Researcher: The binder covers a mostly helical surface of an alphaproteobacterial HTH lysR-type domain-containing protein, where hydrophobic and charged side chains mix.

The target is: MQIRHLSFFVTLAQEKHFGRAARACGVSQPTLSSAIQKLEKDLDAQLIERGQSFRGLTTDGIKVLAWGKRILDNYDLLRADLRVTCSDRKVRQRSGIQSGPLSQDHVKSPEL

The starting nanobody is: EVQLVESGGGLVQAGGSLRLSCVASGIRRYLSFMAWYRQPPGNERDWVATIQDDKINYADSVKGRFTVSRDNAKNTLYLQMNSLEPEDTATYYCWDIIRHIWGQGTLVTVSS

Modeller: All structures and outcomes here are computed, not measured. Numbering is sequential along each chain, not an antibody scheme. Each mutant is compared with the template, the best design so far.

Researcher: In the binder's CDR1, Ser32 hydrogen-bonds to target Asp76. In CDR2, Asp53 contacts target Tyr75 and forms a salt bridge with Arg79. Could Ser32→Asp with Asp53→Glu give a tighter hold?

Modeller: No, the predicted hold is looser. Asp32 sits near the like charge of target Asp76, and Glu53 loses the salt bridge. Either could be responsible.

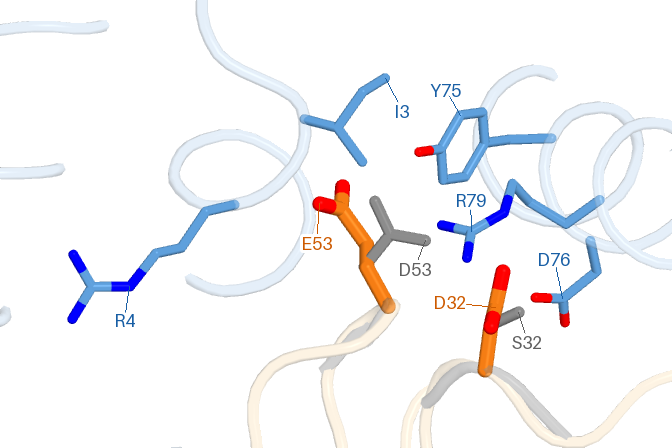
Ser32→Asp and Asp53→Glu near target Tyr75, Asp76 and Arg79, with old side chains gray, new ones orange and target residues blue. Throughout, dashed lines are the polar contacts of just the one model drawn; a bond that most other predictions lack is treated as absent in the text.

Researcher: Gln52 hydrogen-bonds to target Thr11, which CDR3's Ile97 only grazes. Is Gln52→Lys with Ile97→His likely to gain or lose affinity?

Modeller: It is predicted to lose affinity. Lys52 bonds to target Ser7 instead, and His97 stays peripheral. The binder shifts, pulling its Phe33 off target Leu72 and Tyr75, which may explain the loss.

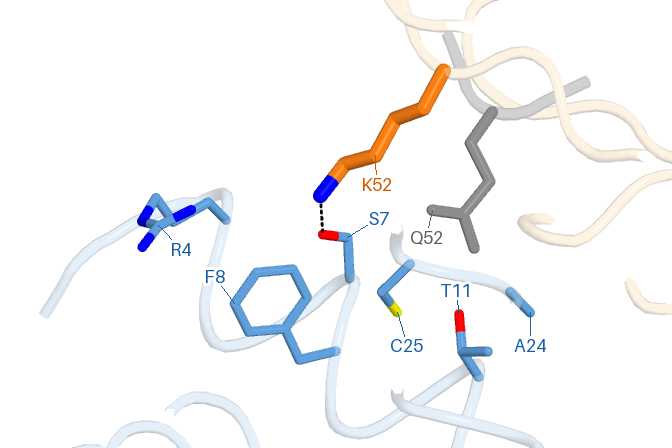
Gln52→Lys near target Ser7, Phe8 and Thr11.

Researcher: Phe33 rests against target Ser7, Leu72 and Tyr75. Any penalty from Phe33→Trp together with Ser32→Asp, which replaces the serine bonded to target Asp76?

Modeller: Yes, a large predicted penalty, with no reliable binding geometry. Crowding by the bigger ring and repulsion between aspartates are both plausible.

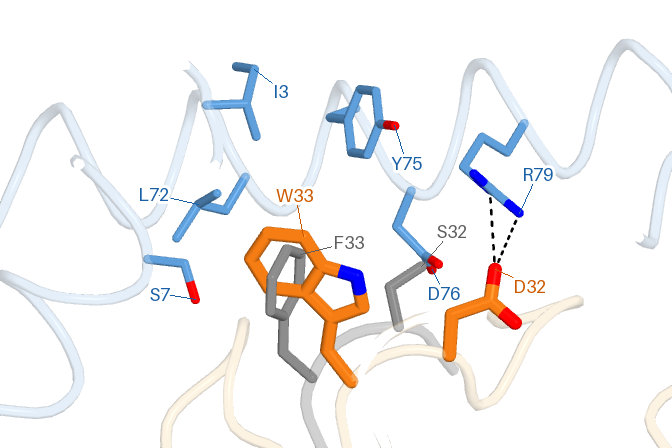
Phe33→Trp and Ser32→Asp near target Leu72, Tyr75 and Asp76.

Researcher: In CDR1, Arg28 brushes target Leu77 and Ala80, and Leu31 brushes Asp76. Which way does binding move with Arg28→Thr and Leu31→Asp?

Modeller: Sharply downward in the prediction, and the binder's placement is uncertain. An acid near target Asp76 could be unfavorable, though the substitutions cannot be separated.

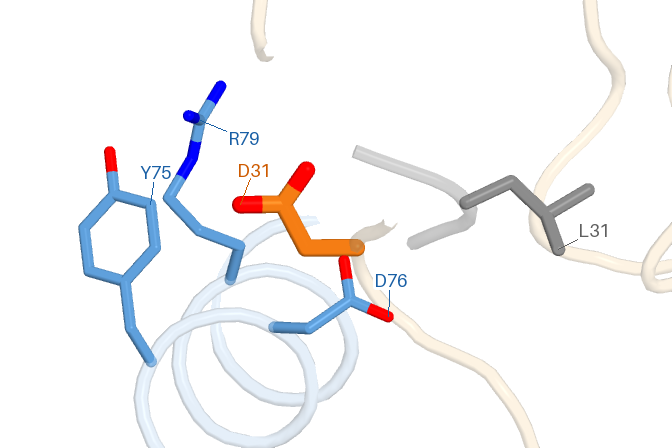
Leu31→Asp, overlaid on the earlier pose, near target Asp76.

Researcher: CDR3's Ile98 lies against target Lys69, Leu72 and Asp73. Could Ile98→Glu tighten the hold?

Modeller: No, the predicted hold is far looser, without a dependable pose. Glutamate probably suits neither the hydrophobic Leu72 nor the acidic Asp73 of the target.

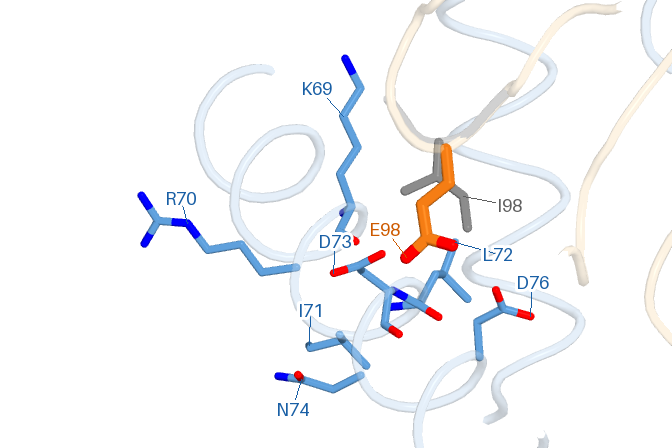
Ile98→Glu, overlaid on the earlier pose, near target Lys69, Leu72 and Asp73.

Researcher: Does Leu31→Ser, at that marginal contact with target Asp76, gain or lose affinity?

Modeller: Predicted affinity falls. Serine is equally marginal, but the binder shifts and its Tyr30 leaves target Arg79. Leucine may help shape the loop.

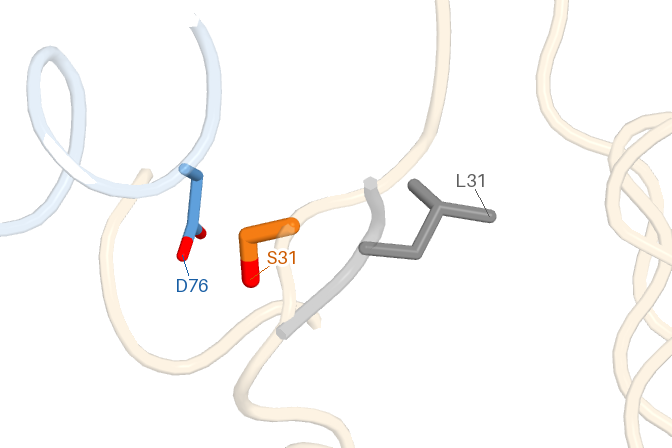
Leu31→Ser near target Asp76.

Researcher: Any penalty from Gln52→Met, which replaces the hydrogen-bond partner of target Thr11?

Modeller: None; the prediction is a bonus. Met52 nestles against target Ser7, Phe8 and Cys25, and binder Thr50 gains contact with target Ala24. A flexible, nonpolar chain seems to suit this patch better than glutamine or lysine. This mutant becomes the template.

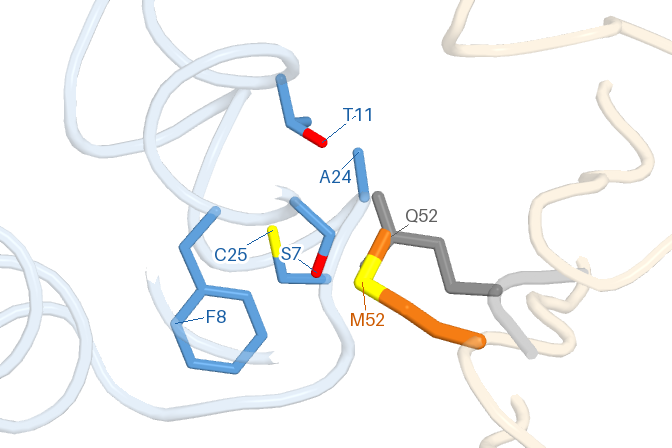
Gln52→Met near target Ser7, Phe8 and Cys25.

Researcher: Arg29 forms salt bridges with target Asp73 and Asp76, while Arg28 skims Leu77 and Ala80. Which way does binding move with Arg28→Ser and Arg29→Gly?

Modeller: Upward: predicted binding improves. The salt bridges go, but the pose shifts and the backbones of binder Tyr30 and Leu31 hydrogen-bond to target Asp76. Smaller residues may let the loop settle closer, though neither substitution can take sole credit. Both join Met52 in the template.

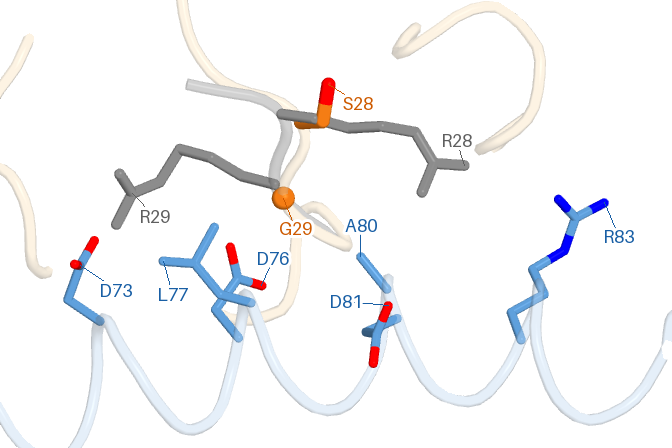
Arg28→Ser and Arg29→Gly near target Asp73, Asp76, Leu77 and Ala80.

Researcher: Ser32 now bonds to target Asp76 and Arg79. In CDR2, Thr50 bonds to the backbone of target Ala24 and touches Cys25. Could Ser32→Asn with Thr50→Tyr give a tighter hold?

Modeller: No, a much looser one is predicted. The binder docks differently, with Tyr50 on target Ile62 and Asn32 lacking a stable partner. The larger side chains may not fit the original arrangement.

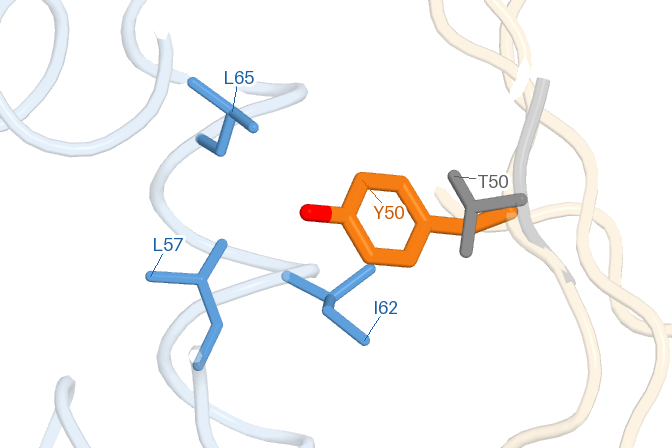
Thr50→Tyr, with the old binder overlaid on the new pose, near target Leu57, Ile62 and Leu65.

Researcher: Tyr30 lies across target Asp76, Arg79, Ala80 and Arg83. Is Tyr30→Gln likely to gain or lose affinity?

Modeller: It is predicted to lose a great deal. Glutamine keeps the backbone bond to target Asp76 but packs against only the arginines. The broad ring probably covers this helix better.

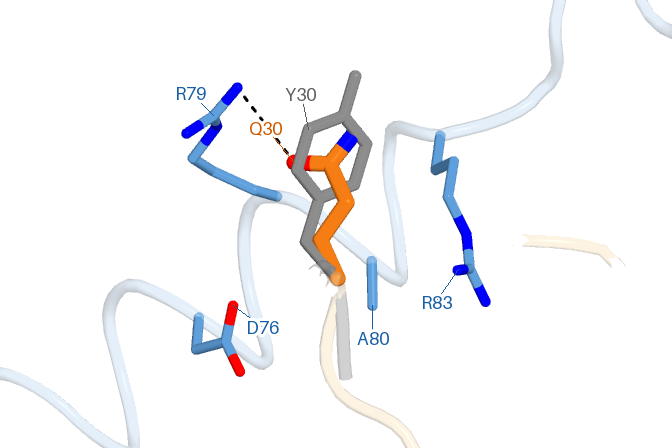
Tyr30→Gln near target Asp76, Arg79, Ala80 and Arg83.

Researcher: In CDR3, Trp95 leans on target Glu15, and Arg99 forms salt bridges with Asp73 and Asp76. Any penalty from Trp95→Arg with Arg99→His?

Modeller: Yes, a heavy one in the model. Arg95 gains a salt bridge with target Glu15, but His99 makes just a hydrogen bond to Asp73, and the pose shifts. The new charge pair apparently cannot offset what the two substitutions remove.

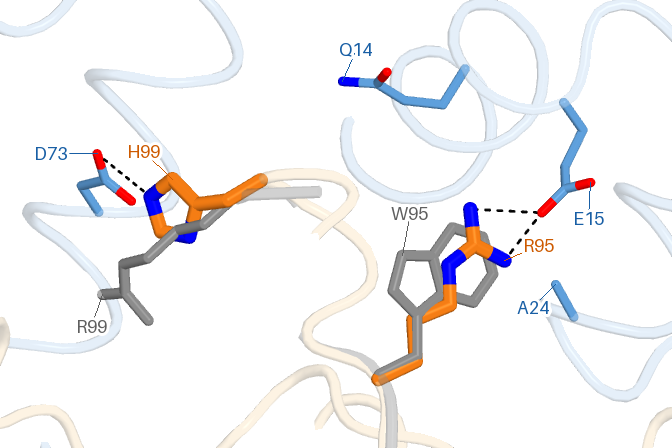
Trp95→Arg and Arg99→His, with the old binder overlaid on the new pose, near target Glu15 and Asp73.

Researcher: Gly29 makes only glancing contact with target Asp76, Leu77 and Ala80. Which way does Gly29→Gln move binding?

Modeller: Downward, by prediction. Glutamine adds no firm contact, and the contacts offer little explanation. Glycine's backbone freedom may matter.

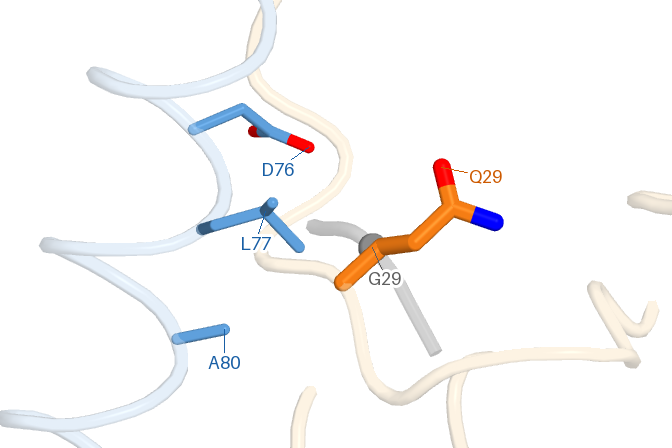
Gly29→Gln near target Asp76, Leu77 and Ala80.

Researcher: Could Thr50→Val, at the residue bonded to target Ala24's backbone, tighten the hold?

Modeller: No, the modelled hold is far looser. Valine touches target Cys25 and Gly26 but cannot make that bond, and some CDR1 contacts vanish too. Since the shapes are so similar, threonine's hydroxyl probably matters.

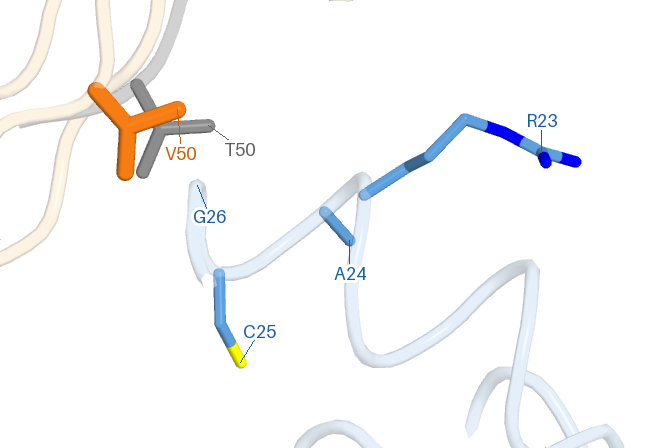
Thr50→Val near target Ala24, Cys25 and Gly26.

Researcher: Ser28 grazes target Leu77 and Ala80, and Met52 sits against Ser7, Phe8 and Cys25. Does Ser28→Gly with Met52→Gln gain or lose affinity?

Modeller: A large loss is predicted. The pose shifts, and Gln52 bonds to target Ser7 and touches Phe8 but misses Cys25. That fits the earlier preference for methionine, although Gly28 may contribute.

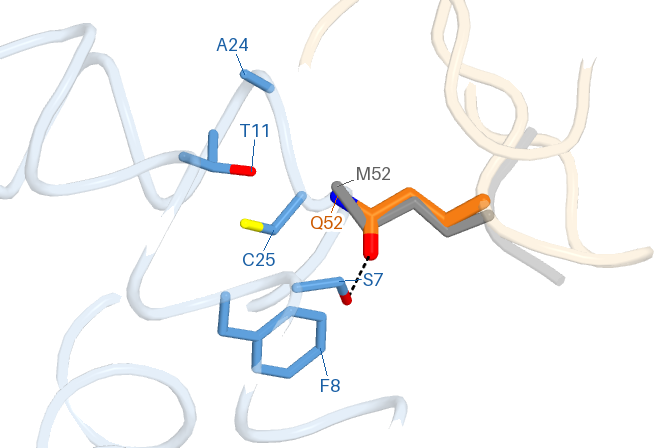
Met52→Gln near target Ser7, Phe8 and Cys25.

Researcher: In this template Ile98 contacts target Ser7, Val10 and Leu72. Any penalty from Ile98→Val?

Modeller: Yes, a predicted penalty. Valine touches target Lys69 and Leu72 but no longer Ser7 or Val10. It seems too short to span both helices.

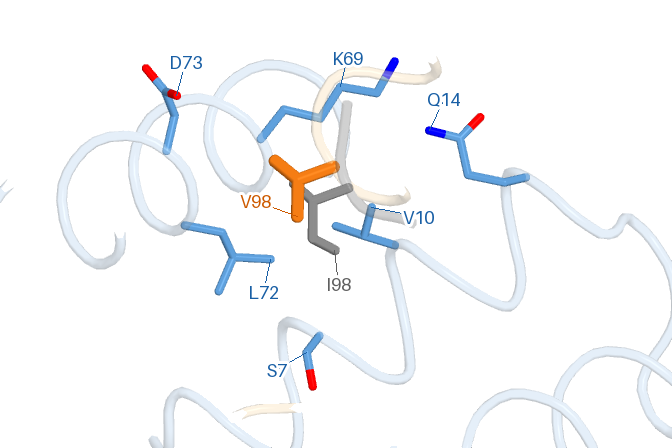
Ile98→Val near target Ser7, Val10, Lys69 and Leu72.

Researcher: Phe33 now fits among target Ile3, Ser7, Leu72 and Tyr75. Which way does binding go with Phe33→Leu?

Modeller: Steeply downward in the model. Leucine merely brushes target Ser7, Val10 and Thr11, and the binder shifts. Hydrophobicity alone seems insufficient without the ring's size and shape.

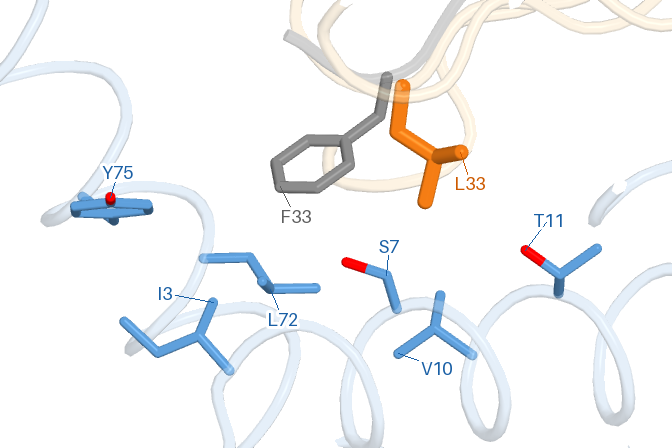
Phe33→Leu near target Ile3, Ser7, Leu72 and Tyr75.

Researcher: Asp53 hydrogen-bonds to target Tyr75 and pairs with Arg79. Could Asp53→Tyr give a tighter hold?

Modeller: No, the predicted hold is much looser. Tyrosine reaches the backbone of target Ile3 and Arg4, but the salt bridge goes and CDR1 loses contacts as the pose shifts. A short acid seems best placed here, consistent with the glutamate mutant.

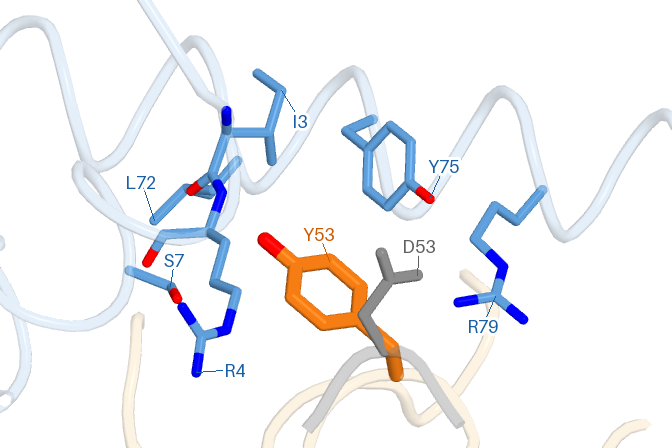
Asp53→Tyr near target Ile3, Arg4, Tyr75 and Arg79.

Researcher: Is Arg99→Ile, at the partner of target Asp73 and Asp76, likely to gain or lose affinity?

Modeller: It is expected to lose heavily. Isoleucine finds no lasting contact, and the binder shifts. That acidic pair probably needs a long, positive side chain, which histidine also fails to supply.

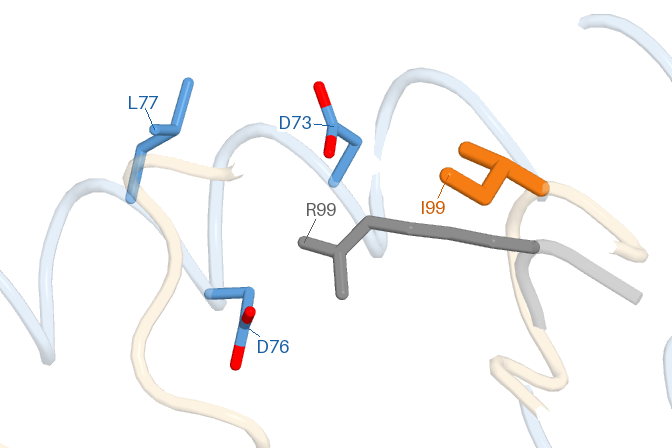
Arg99→Ile near target Asp73 and Asp76.

Researcher: Any penalty from Ile98→Ala, where isoleucine meets target Ser7, Val10 and Leu72?

Modeller: Yes, a large predicted penalty. Alanine keeps only target Leu72, and the shifted binder loses backbone bonds from Tyr30 and Leu31 to target Asp76. Alongside valine and glutamate, this suggests the site needs nonpolar bulk.

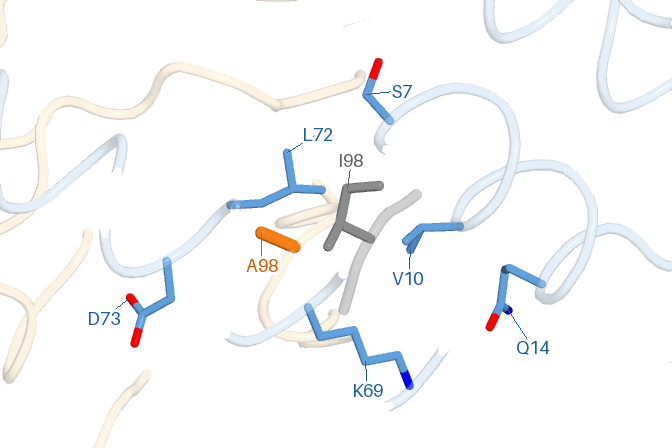
Ile98→Ala near target Ser7, Val10 and Leu72.

Researcher: Which design is best overall?

Modeller: The template carrying Arg28→Ser, Arg29→Gly and Gln52→Met. Its interface is confidently modelled, and it is predicted to bind far better than the starting nanobody.

Its sequence is: EVQLVESGGGLVQAGGSLRLSCVASGISGYLSFMAWYRQPPGNERDWVATIMDDKINYADSVKGRFTVSRDNAKNTLYLQMNSLEPEDTATYYCWDIIRHIWGQGTLVTVSS

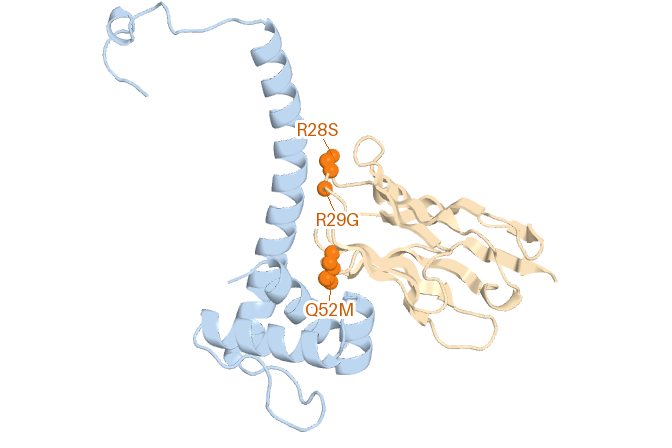
The final complex, with the target pale blue, the binder pale orange and the side chains that differ from the start as orange spheres.

Researcher: What does this target want from a binder?

Modeller: The predictions favor well-fitted nonpolar side chains in the middle: binder Phe33 against target Leu72 and Tyr75, Ile98 spanning target Val10 and Leu72, and Met52 against target Phe8 and Cys25. Around these, they favor binder Arg99 facing target Asp73 and Asp76, a short acid at binder position 53 facing target Arg79, and binder Thr50's hydroxyl on the backbone of target Ala24.

In CDR1, they favor Tyr30's ring along the target helix, glycine at 29, leucine at 31 and probably serine at 32, with the loop's backbone bonded to target Asp76. They disfavor shrinking the hydrophobic anchors, making them polar, or placing acids beside the target's aspartates. An extra salt bridge is no guarantee of better predicted binding if the surrounding fit suffers.